# Side-chain replacements in a minibinder against an M48 metallopeptidase

The target, an M48 family metallopeptidase from Rhodobacterales (possibly a single domain of it): MAPRLEHWSSHLGVATETWGIRPMKTKWGSCNPDKKIVWLNLELAKKPVRAIEYVLLHELAHLISPRHDERFIKVLDDNMPKWRSIRDELNQYPLAAWEDLQALAR

The starting binder, 88 residues long: NPDEESTRLLAEFFLEALVSAARQYRREGRSESIPSALRGYLNHLRSVVEDRETLREIVRGMIELAERRGGELEEIRAAAERFLRSLQ

Here is the predicted structure of the unmutated complex.
Amino acid sequence: MAPRLEHWSSHLGVATETWGIRPMKTKWGSCNPDKKIVWLNLELAKKPVRAIEYVLLHELAHLISPRHDERFIKVLDDNMPKWRSIRDELNQYPLAAWEDLQALAR
Amino acid sequence: NPDEESTRLLAEFFLEALVSAARQYRREGRSESIPSALRGYLNHLRSVVEDRETLREIVRGMIELAERRGGELEEIRAAAERFLRSLQ
């Protein structure tokens, strides 16, 4: 993951202050562009590699444009031409009920 | 080899999940809970990857990556090695 994050960050000309992977109940990923924080959902481990790459690119693209506007879309189009089919694949799978791994690990 | 690349990506993915969990517990002042958390995440990997040989390859990949990074990852490497032995 770190090499993949480094690849996309360098290619897009952006940087994160903090990033990681954690259980998430409602999202495949998140970005706080003001604090430059990116999280990926642990559930992506169940998905094809292309889904992991897509979510990573999607969240890093928010460091360029916080909204899903033309600038954001251009980043995705330029870097992952088939991103819409990957997004649609992910959208067919609602996030399943997720056990709290921290609670189970206690 | 596409299967090998997928296995390596999953190894990297889960290693970063373990790192993120350990760092979070340290930030919360709960470092004593890290061994249990690592076991829980590794048991989750078992539920995600049904093929035992693929699971072993992923865990071996995690161990190799943790060895290369050293330092804070030694606890994670040790947990992954114990987990790998339990899959025998």
């Amino acid at each position: 993951m770190a090499p993949r994050l480094e690849h996309w960050s360098s290619h897009l000309g952006v940087a994160t202050e903090t990033w990681g992977i954690r259980p998430m109940k409602t999202k495949w990923g998140s970005c706080n562009p003001d604090k430059k924080i990116v999280w990926l959902n642990l559930e992506l481990a169940k998905k094809p590699v292309r889904a992991i790459e897509y979510v990573l690119l999607h969240e890093l693209a928010h460091l360029i444009s916080p909204r899903h506007d033309e600038r954001f879309i251009k980043v995705l189009d330029d870097n992952m031409p088939k991103w819409r089919s990957i997004r649609d694949e992910l959208n067919q799978y609602p996030l399943a009920a997720w056990e709290d791994l921290q609670a189970l690990a206690r | 080899n596409p299967d090998e690349e997928s296995t390596r990506l999953l190894a990297e993915f889960f290693l970063e999940a373990l790192v993120s969990a350990a760092r979070q517990y340290r930030r919360e002042g709960r470092s004593e809970s890290i061994p249990s958390a690592l076991r829980g995440y590794l048991n989750h990997l078992r539920s995600v990857v049904e093929d035992r040989e693929t699971l072993r390859e992923i865990v071996r990949g995690m161990i190799e990556l943790a060895e290369r990074r050293g330092g804070e990852l030694e606890e994670i490497r040790a947990a992954a090695e114990r987990f790998l032995r339990s899959l025998q």

The site combined the target's N-terminal M1, strand residues including W19 and I21, a largely nonpolar helical patch around L42, A45, V49 and I52, and the C-terminal helix bearing L101 and A105. The binder faced it with its first two helices.

Computation alone supplied the structures and decided whether each change strengthened, weakened or maintained binding; nothing was measured. Each variant was compared with the parent, meaning the best design up to that point.

## L to V at position 9, H to F at position 44

This pair was predicted to be strongly beneficial. In helix 1, binder V9 kept the leucine's contact with target V49 and added R4. In helix 2, binder H44 had rested against target L42, W98 and L101, whereas F44 met L42, E43, K46 and L101. A nonpolar ring may suit these leucines and the aliphatic stems of the charged residues better than histidine, though neither replacement was tested alone. The variant became the parent.

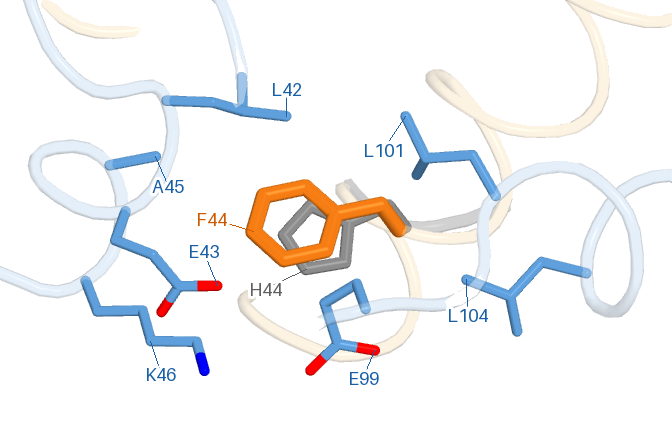
H to F at binder position 44 near target L42, E43, K46 and L101, with the old side chain gray, the new one orange and target residues blue. Throughout, dashed lines are the polar contacts of just the one model drawn; some don't hold up in repeat predictions, and the text doesn't count them.

## L to V at position 10, V to K at position 48

The prediction here was strongly deleterious. Shortening binder L10 left it only grazing target A45. Binder K48 kept the valine's contact with target K46, hydrogen bonded to its backbone and formed a salt bridge with E43, but binder F44 lost K46. The new polar bonds may not have repaid the lost packing. The parent was kept.

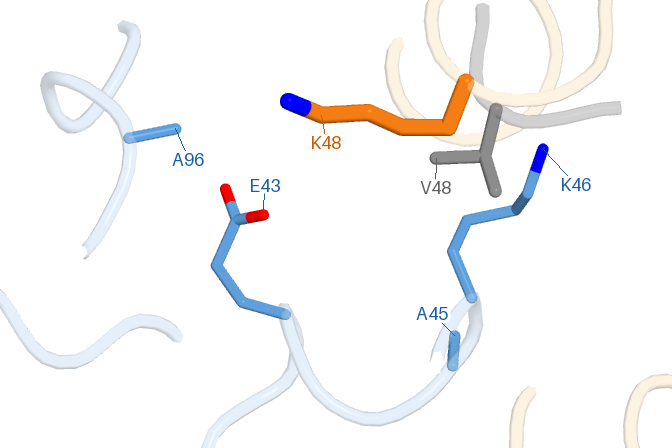
V to K at binder position 48, with target E43, A45 and K46.

## F to I at position 13, S to F at position 20

These replacements were predicted to be strongly deleterious and were dropped. The variant could not be placed reliably on the target. In the parent, binder F13 had nestled among target M1, I21, L42, L44, A45 and I52, while binder S20 lay against target G20 and hydrogen bonded to the I21 backbone. Isoleucine might underfill the pocket, and phenylalanine might crowd the strand.

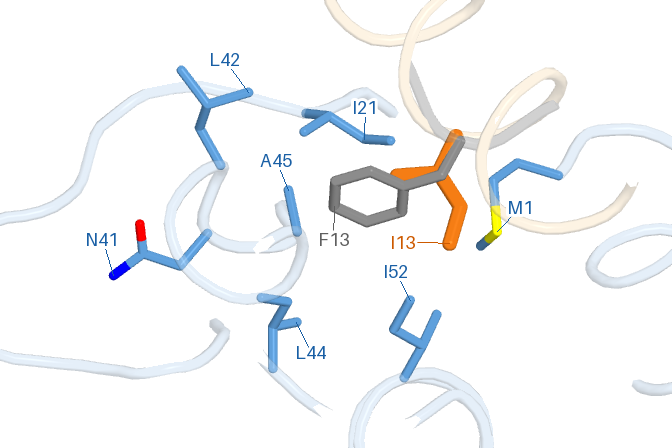
F to I at binder position 13, laid onto the parent's pose, with target M1, I21, L42, L44, A45 and I52.

## S to E at position 6, L to R at position 10, E to A at position 74

The variant was predicted to be neutral, so the parent stayed. Binder E6 leaned on target V49 more than serine had, while binder R10 only brushed A45 and V49, giving up the leucine's firmer contact with A45. Position 74, in helix 4, had no lasting target contact either way. Small gains and losses may have cancelled.

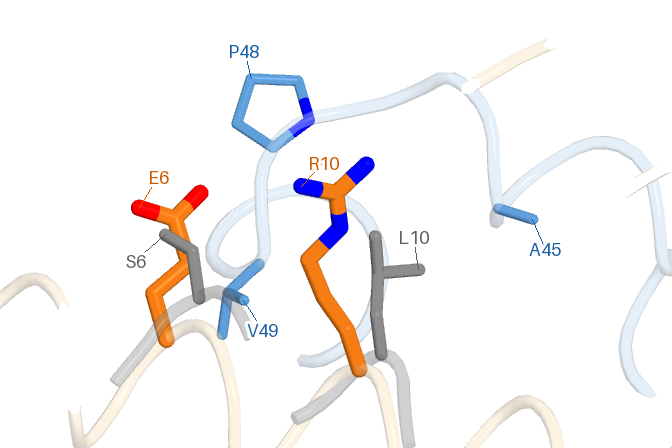
L to R at binder position 10 and S to E at position 6, with target A45, P48 and V49.

## F to H at position 13, F to Q at position 44

A strongly deleterious effect was predicted, and the parent was retained. No dependable bound arrangement emerged. Both phenylalanines had covered nonpolar target surface, including L42, and polar side chains would probably pay more to shed water there. Their separate costs could not be told apart.

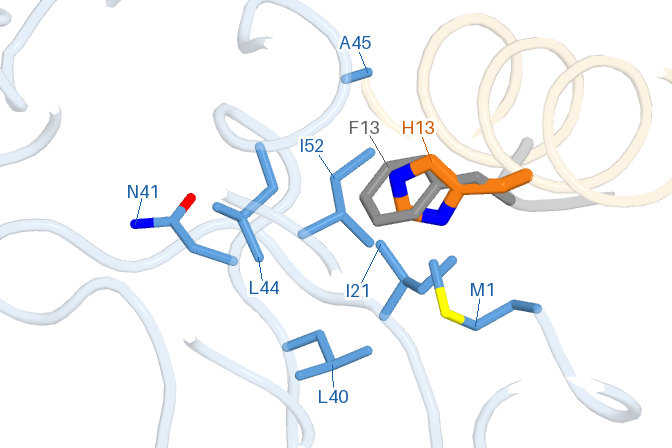
F to H at binder position 13, with target M1, I21, L44, A45 and I52.

## V to T at position 9, E to A at position 12, F to L at position 14

Together these were predicted to be deleterious and were not kept. Binder T9 held target V49 but lost R4, binder A12 gave up the glutamate's hydrogen bond to the target M1 backbone, and binder L14 only skimmed L42, which phenylalanine had touched firmly. Binder F44 also traded target L101 for A45. Several modest losses plausibly added up.

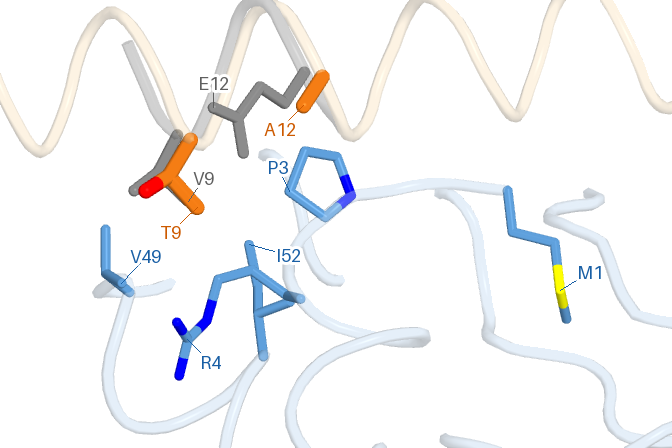
V to T at binder position 9 and E to A at position 12, with target M1, P3, R4 and V49.

## L to R at position 10, E to D at position 16, F to R at position 44

This set was predicted to be strongly deleterious and was discarded. Binder R10 loosened its hold on target A45. Binder D16 kept the glutamate's contacts with target M1 and W19 and added hydrogen bonds to the M1 and A2 backbone. Binder R44 formed a salt bridge with target E43, but lost L42 and put a positive charge beside K46. Since R10 had appeared in a neutral variant and D16 lost no contacts, R44 was the likeliest cause.

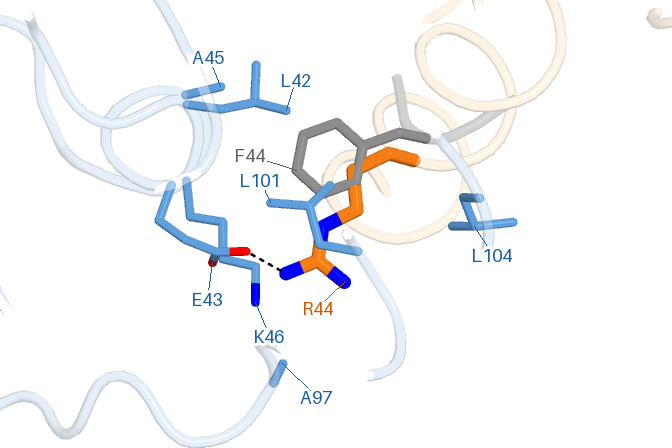
F to R at binder position 44, with target L42, E43, K46 and L101.

## Q to E at position 24, Y to I at position 41, E to R at position 57

The combination was predicted to be beneficial and became the new parent. Binder E24 reached target W39, which glutamine had not consistently touched. Binder I41 kept the tyrosine's contact with target L101 but released L42, and position 57, in helix 3, remained off the interface.

Elsewhere, binder F14 gained target A45, binder A37 gained L101 and binder R23 hydrogen bonded to the W19 backbone, although binder F44 lost L101. The smaller residue at 41 may have let the helices settle differently, but no replacement was isolated.

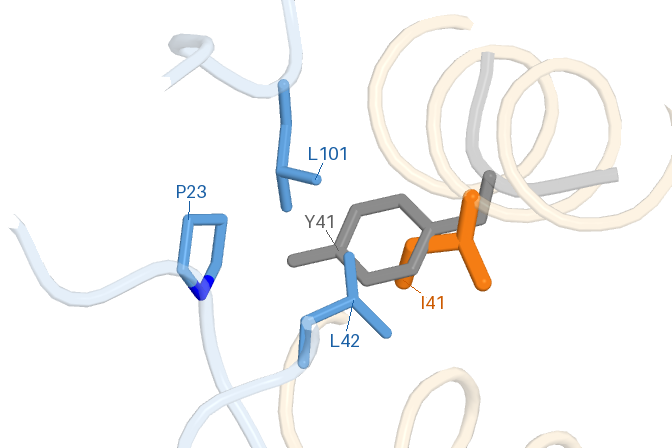
Y to I at binder position 41, with target P23, L42 and L101.

## I to Y at position 41, F to Y at position 44

The two tyrosines were predicted to be deleterious, leaving the parent in place. Binder Y41 regained target L42, and binder Y44 added L101 and a hydrogen bond to E43. However, the binder's F14, R23 and E24 lost their contacts with target A45, W19 and W39, respectively. Extra bulk on helix 2 may have shifted helix 1.

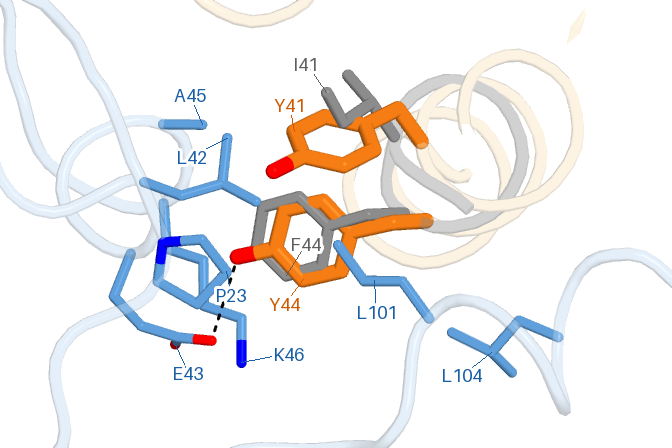
F to Y at binder position 44 and I to Y at position 41, with target P23, L42, E43, K46 and L101.

## L to R at position 10, S to P at position 31, V to T at position 59

These were predicted to be neutral and were not carried forward. Binder R10 again only grazed target A45, while positions 31 and 59 stayed clear of the target. A salt bridge appeared between binder E5 and target R4, without evident benefit. The leucine's contact seemed dispensable.

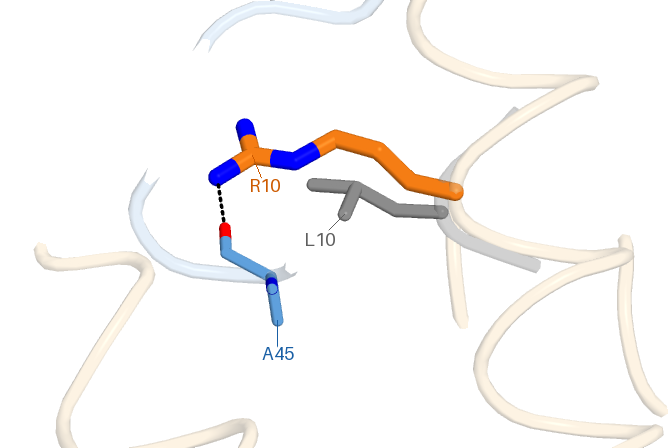
L to R at binder position 10, beside target A45.

## S to E at position 6, G to E at position 40

The predicted effect was neutral, and the parent stood. Binder E6 made slight contact with target V49, which serine had not. Binder E40 lost the glycine's faint contacts with target L101, L104 and A105. Hydrogen bonds from binder Y25 and S36 to target Q102 also vanished, suggesting that this edge contributed little.

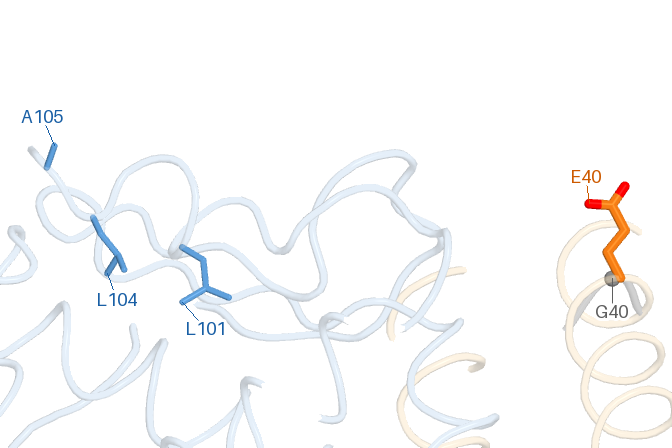
G to E at binder position 40, with target L101, L104 and A105.

## L to R at position 10, S to T at position 20

This pair was also predicted to be neutral and was set aside. Binder R10 weakened the contact with target A45 as before. Binder T20 preserved the serine's contact with target G20 and its hydrogen bond to the I21 backbone, while packing more against I21. Threonine retains a hydroxyl, which probably explained the tolerance.

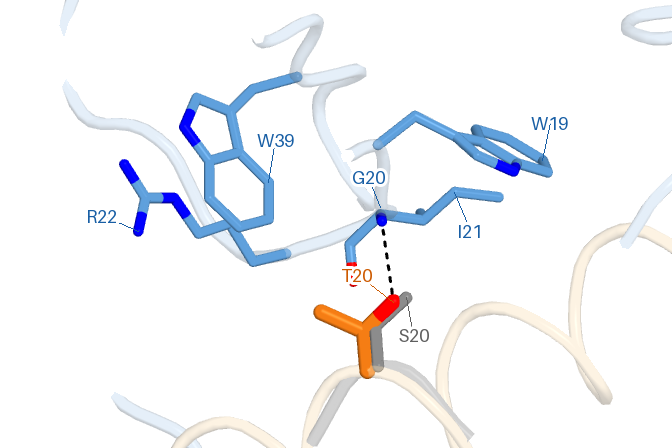
S to T at binder position 20, with target W19, G20, I21 and W39.

## R to E at position 8, S to T at position 20

A neutral result was predicted, so the parent continued. The charge reversal at binder position 8 lay outside the interface. Binder T20 kept its hydrogen bond and added packing with target I21 and W39, but the extra surface brought no clear gain.

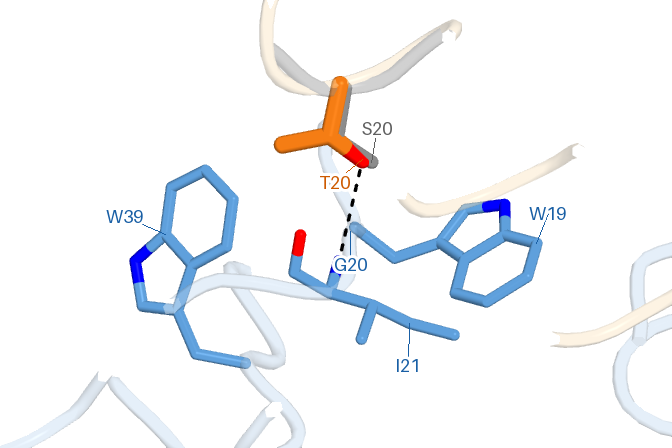
S to T at binder position 20, alongside target G20, I21 and W39.

## A to I at position 17, E to I at position 24

The two isoleucines were predicted to be strongly deleterious and were rejected. Modelling found no trustworthy binding mode. Binder A17 had sat against target I21, and binder E24 against W39. A branched side chain where only a methyl had fitted could hold helix 1 off the strand, though position 24 may have contributed.

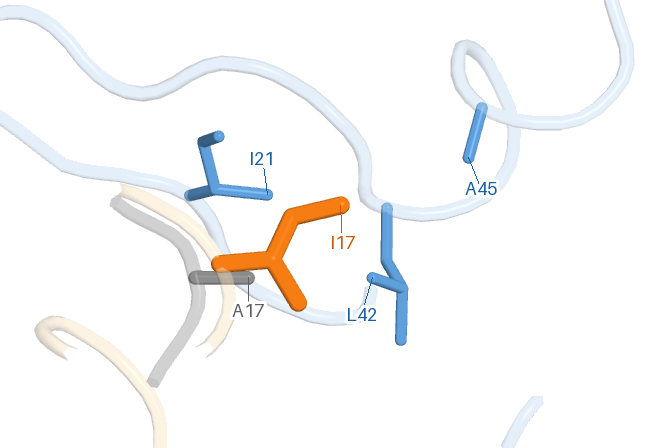
A to I at binder position 17, with target I21, L42 and A45.

## V to Y at position 9, A to Y at position 21, V to W at position 48

These aromatics were predicted to be deleterious and were not adopted. Binder Y9 spread beyond target V49 to M1, R4, I52 and E53, hydrogen bonding to the last. Binder Y21 met target R22, P23 and L101, where alanine had only brushed L101, and binder W48 added A45 to its K46 contact. Yet binder E12 lost its salt bridge with target R4, and binder E16 lost I21. The larger rings may have disturbed the existing fit.

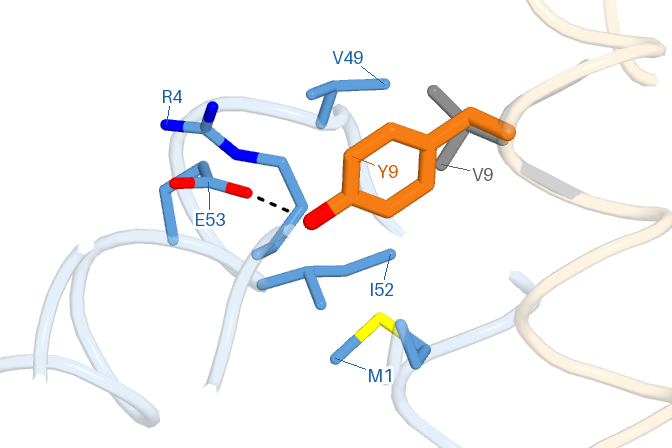
V to Y at binder position 9, with target M1, R4, V49, I52 and E53.

## F to W at position 13, I to Y at position 41

The outcome was predicted to be strongly deleterious, and the parent remained. Binder W13 occupied the phenylalanine's pocket but lost target L42, while binder Y41 exchanged L101 for P23 and L42. Binder E12 lost its bonds to target M1 and R4, and binder F14 lost A45. The larger indole may have displaced helix 1, although Y41 had also featured in an earlier deleterious variant.

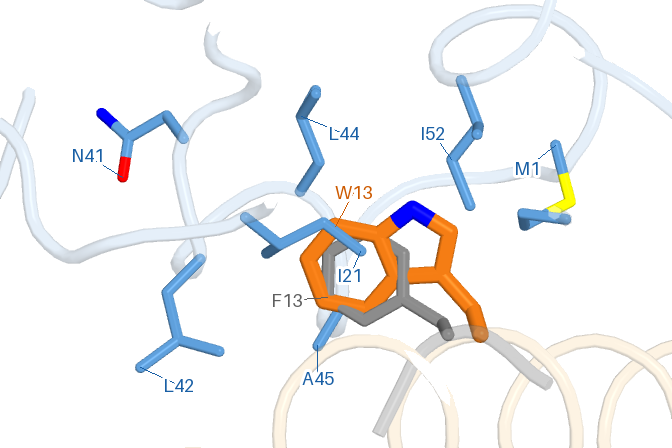
F to W at binder position 13, with target M1, I21, L42, L44, A45 and I52.

## Y to L at position 25, G to K at position 40

This variant was predicted to be neutral and did not replace the parent. Binder L25 lost the tyrosine's hydrogen bond to target Q102 and only grazed A105. Binder K40 went beyond the glycine's faint contacts, lying against target L104 and hydrogen bonding to the A103 and R106 backbone. Meanwhile, binder A37 and I41 lost target L101, so gains and losses may have balanced.

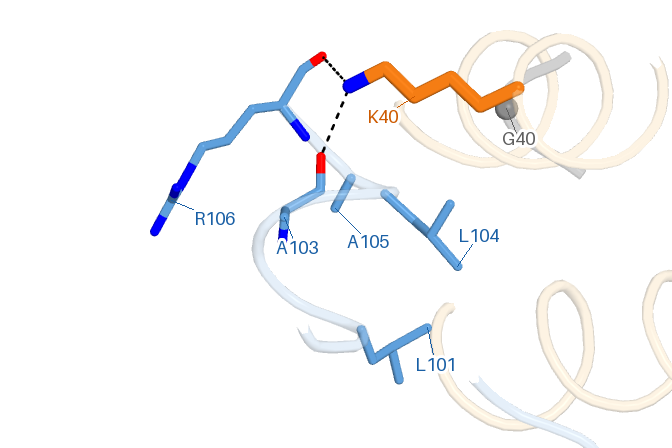
G to K at binder position 40, with target L101, A103, L104, A105 and R106.

## S to T at position 20, G to P at position 71, E to A at position 74

The prediction was neutral, with the parent unchanged. Binder T20 again kept the hydrogen bond to the target I21 backbone and added packing with I21 and W39. Binder positions 71, in a loop, and 74 did not engage the target before or after.

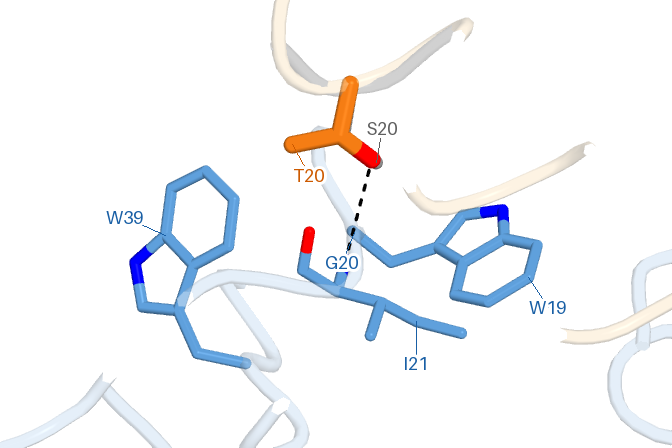
S to T at binder position 20, near target W19, G20, I21 and W39.

## E to V at position 12, S to I at position 36

These replacements were predicted to be deleterious and were left behind. Binder V12 still touched target M1, but lost the glutamate's hydrogen bond to its backbone and the salt bridge with R4. Binder I36 replaced a hydrogen bond to target Q102 with simple packing. Because that bond had also disappeared in neutral variants, losing E12 was the more probable cause.

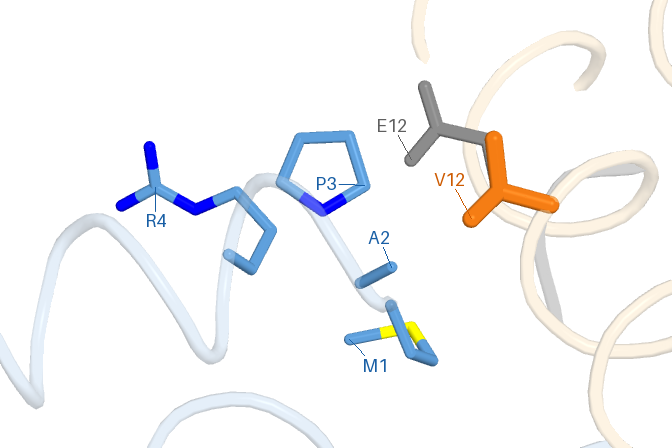
E to V at binder position 12, with target M1, A2, P3 and R4.

## The final design

The best design carried L to V at position 9, Q to E at position 24, Y to I at position 41, H to F at position 44 and E to R at position 57. It was predicted to bind far better than the start, with a confidently modelled interface.

Its sequence: NPDEESTRVLAEFFLEALVSAAREYRREGRSESIPSALRGILNFLRSVVEDRETLRRIVRGMIELAERRGGELEEIRAAAERFLRSLQ

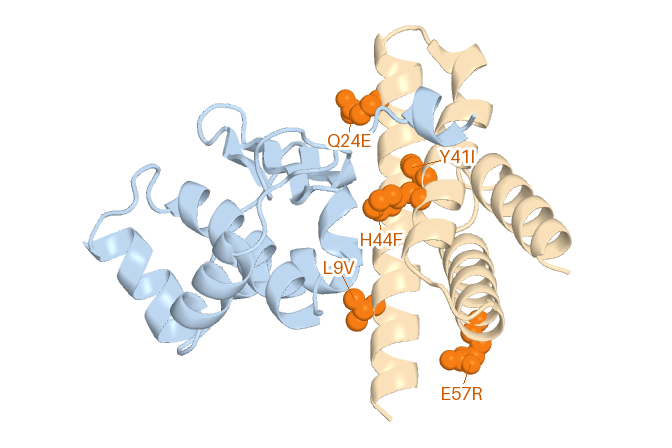
The whole final complex, with the target pale blue, the binder pale orange and side chains differing from the start as orange spheres.

## What this target wants

Although replacements were always tested in groups, the predictions favored a closely fitted nonpolar core. Binder F13 filled the pocket formed by target M1, I21, L42, L44, A45 and I52, and every variant changing it fared much worse. Binder F44 covered target L42, E43 and K46, and variants with polar or charged residues there lost ground.

Around that core, they favored compact binder side chains: valine at 9 and 48, alanine at 17 and isoleucine at 41. The favored polar anchors were glutamate at 12, facing target M1 and R4, and serine or threonine at 20, bonding to the target I21 backbone. Binder positions 6, 10, 25 and 40 appeared more tolerant.

The predictions argued against enlarging the core residues, stripping the charge from binder position 12, or trading nonpolar packing for a salt bridge to target E43 beside the positive K46. Added contacts were no guarantee of better predicted binding when existing ones were displaced.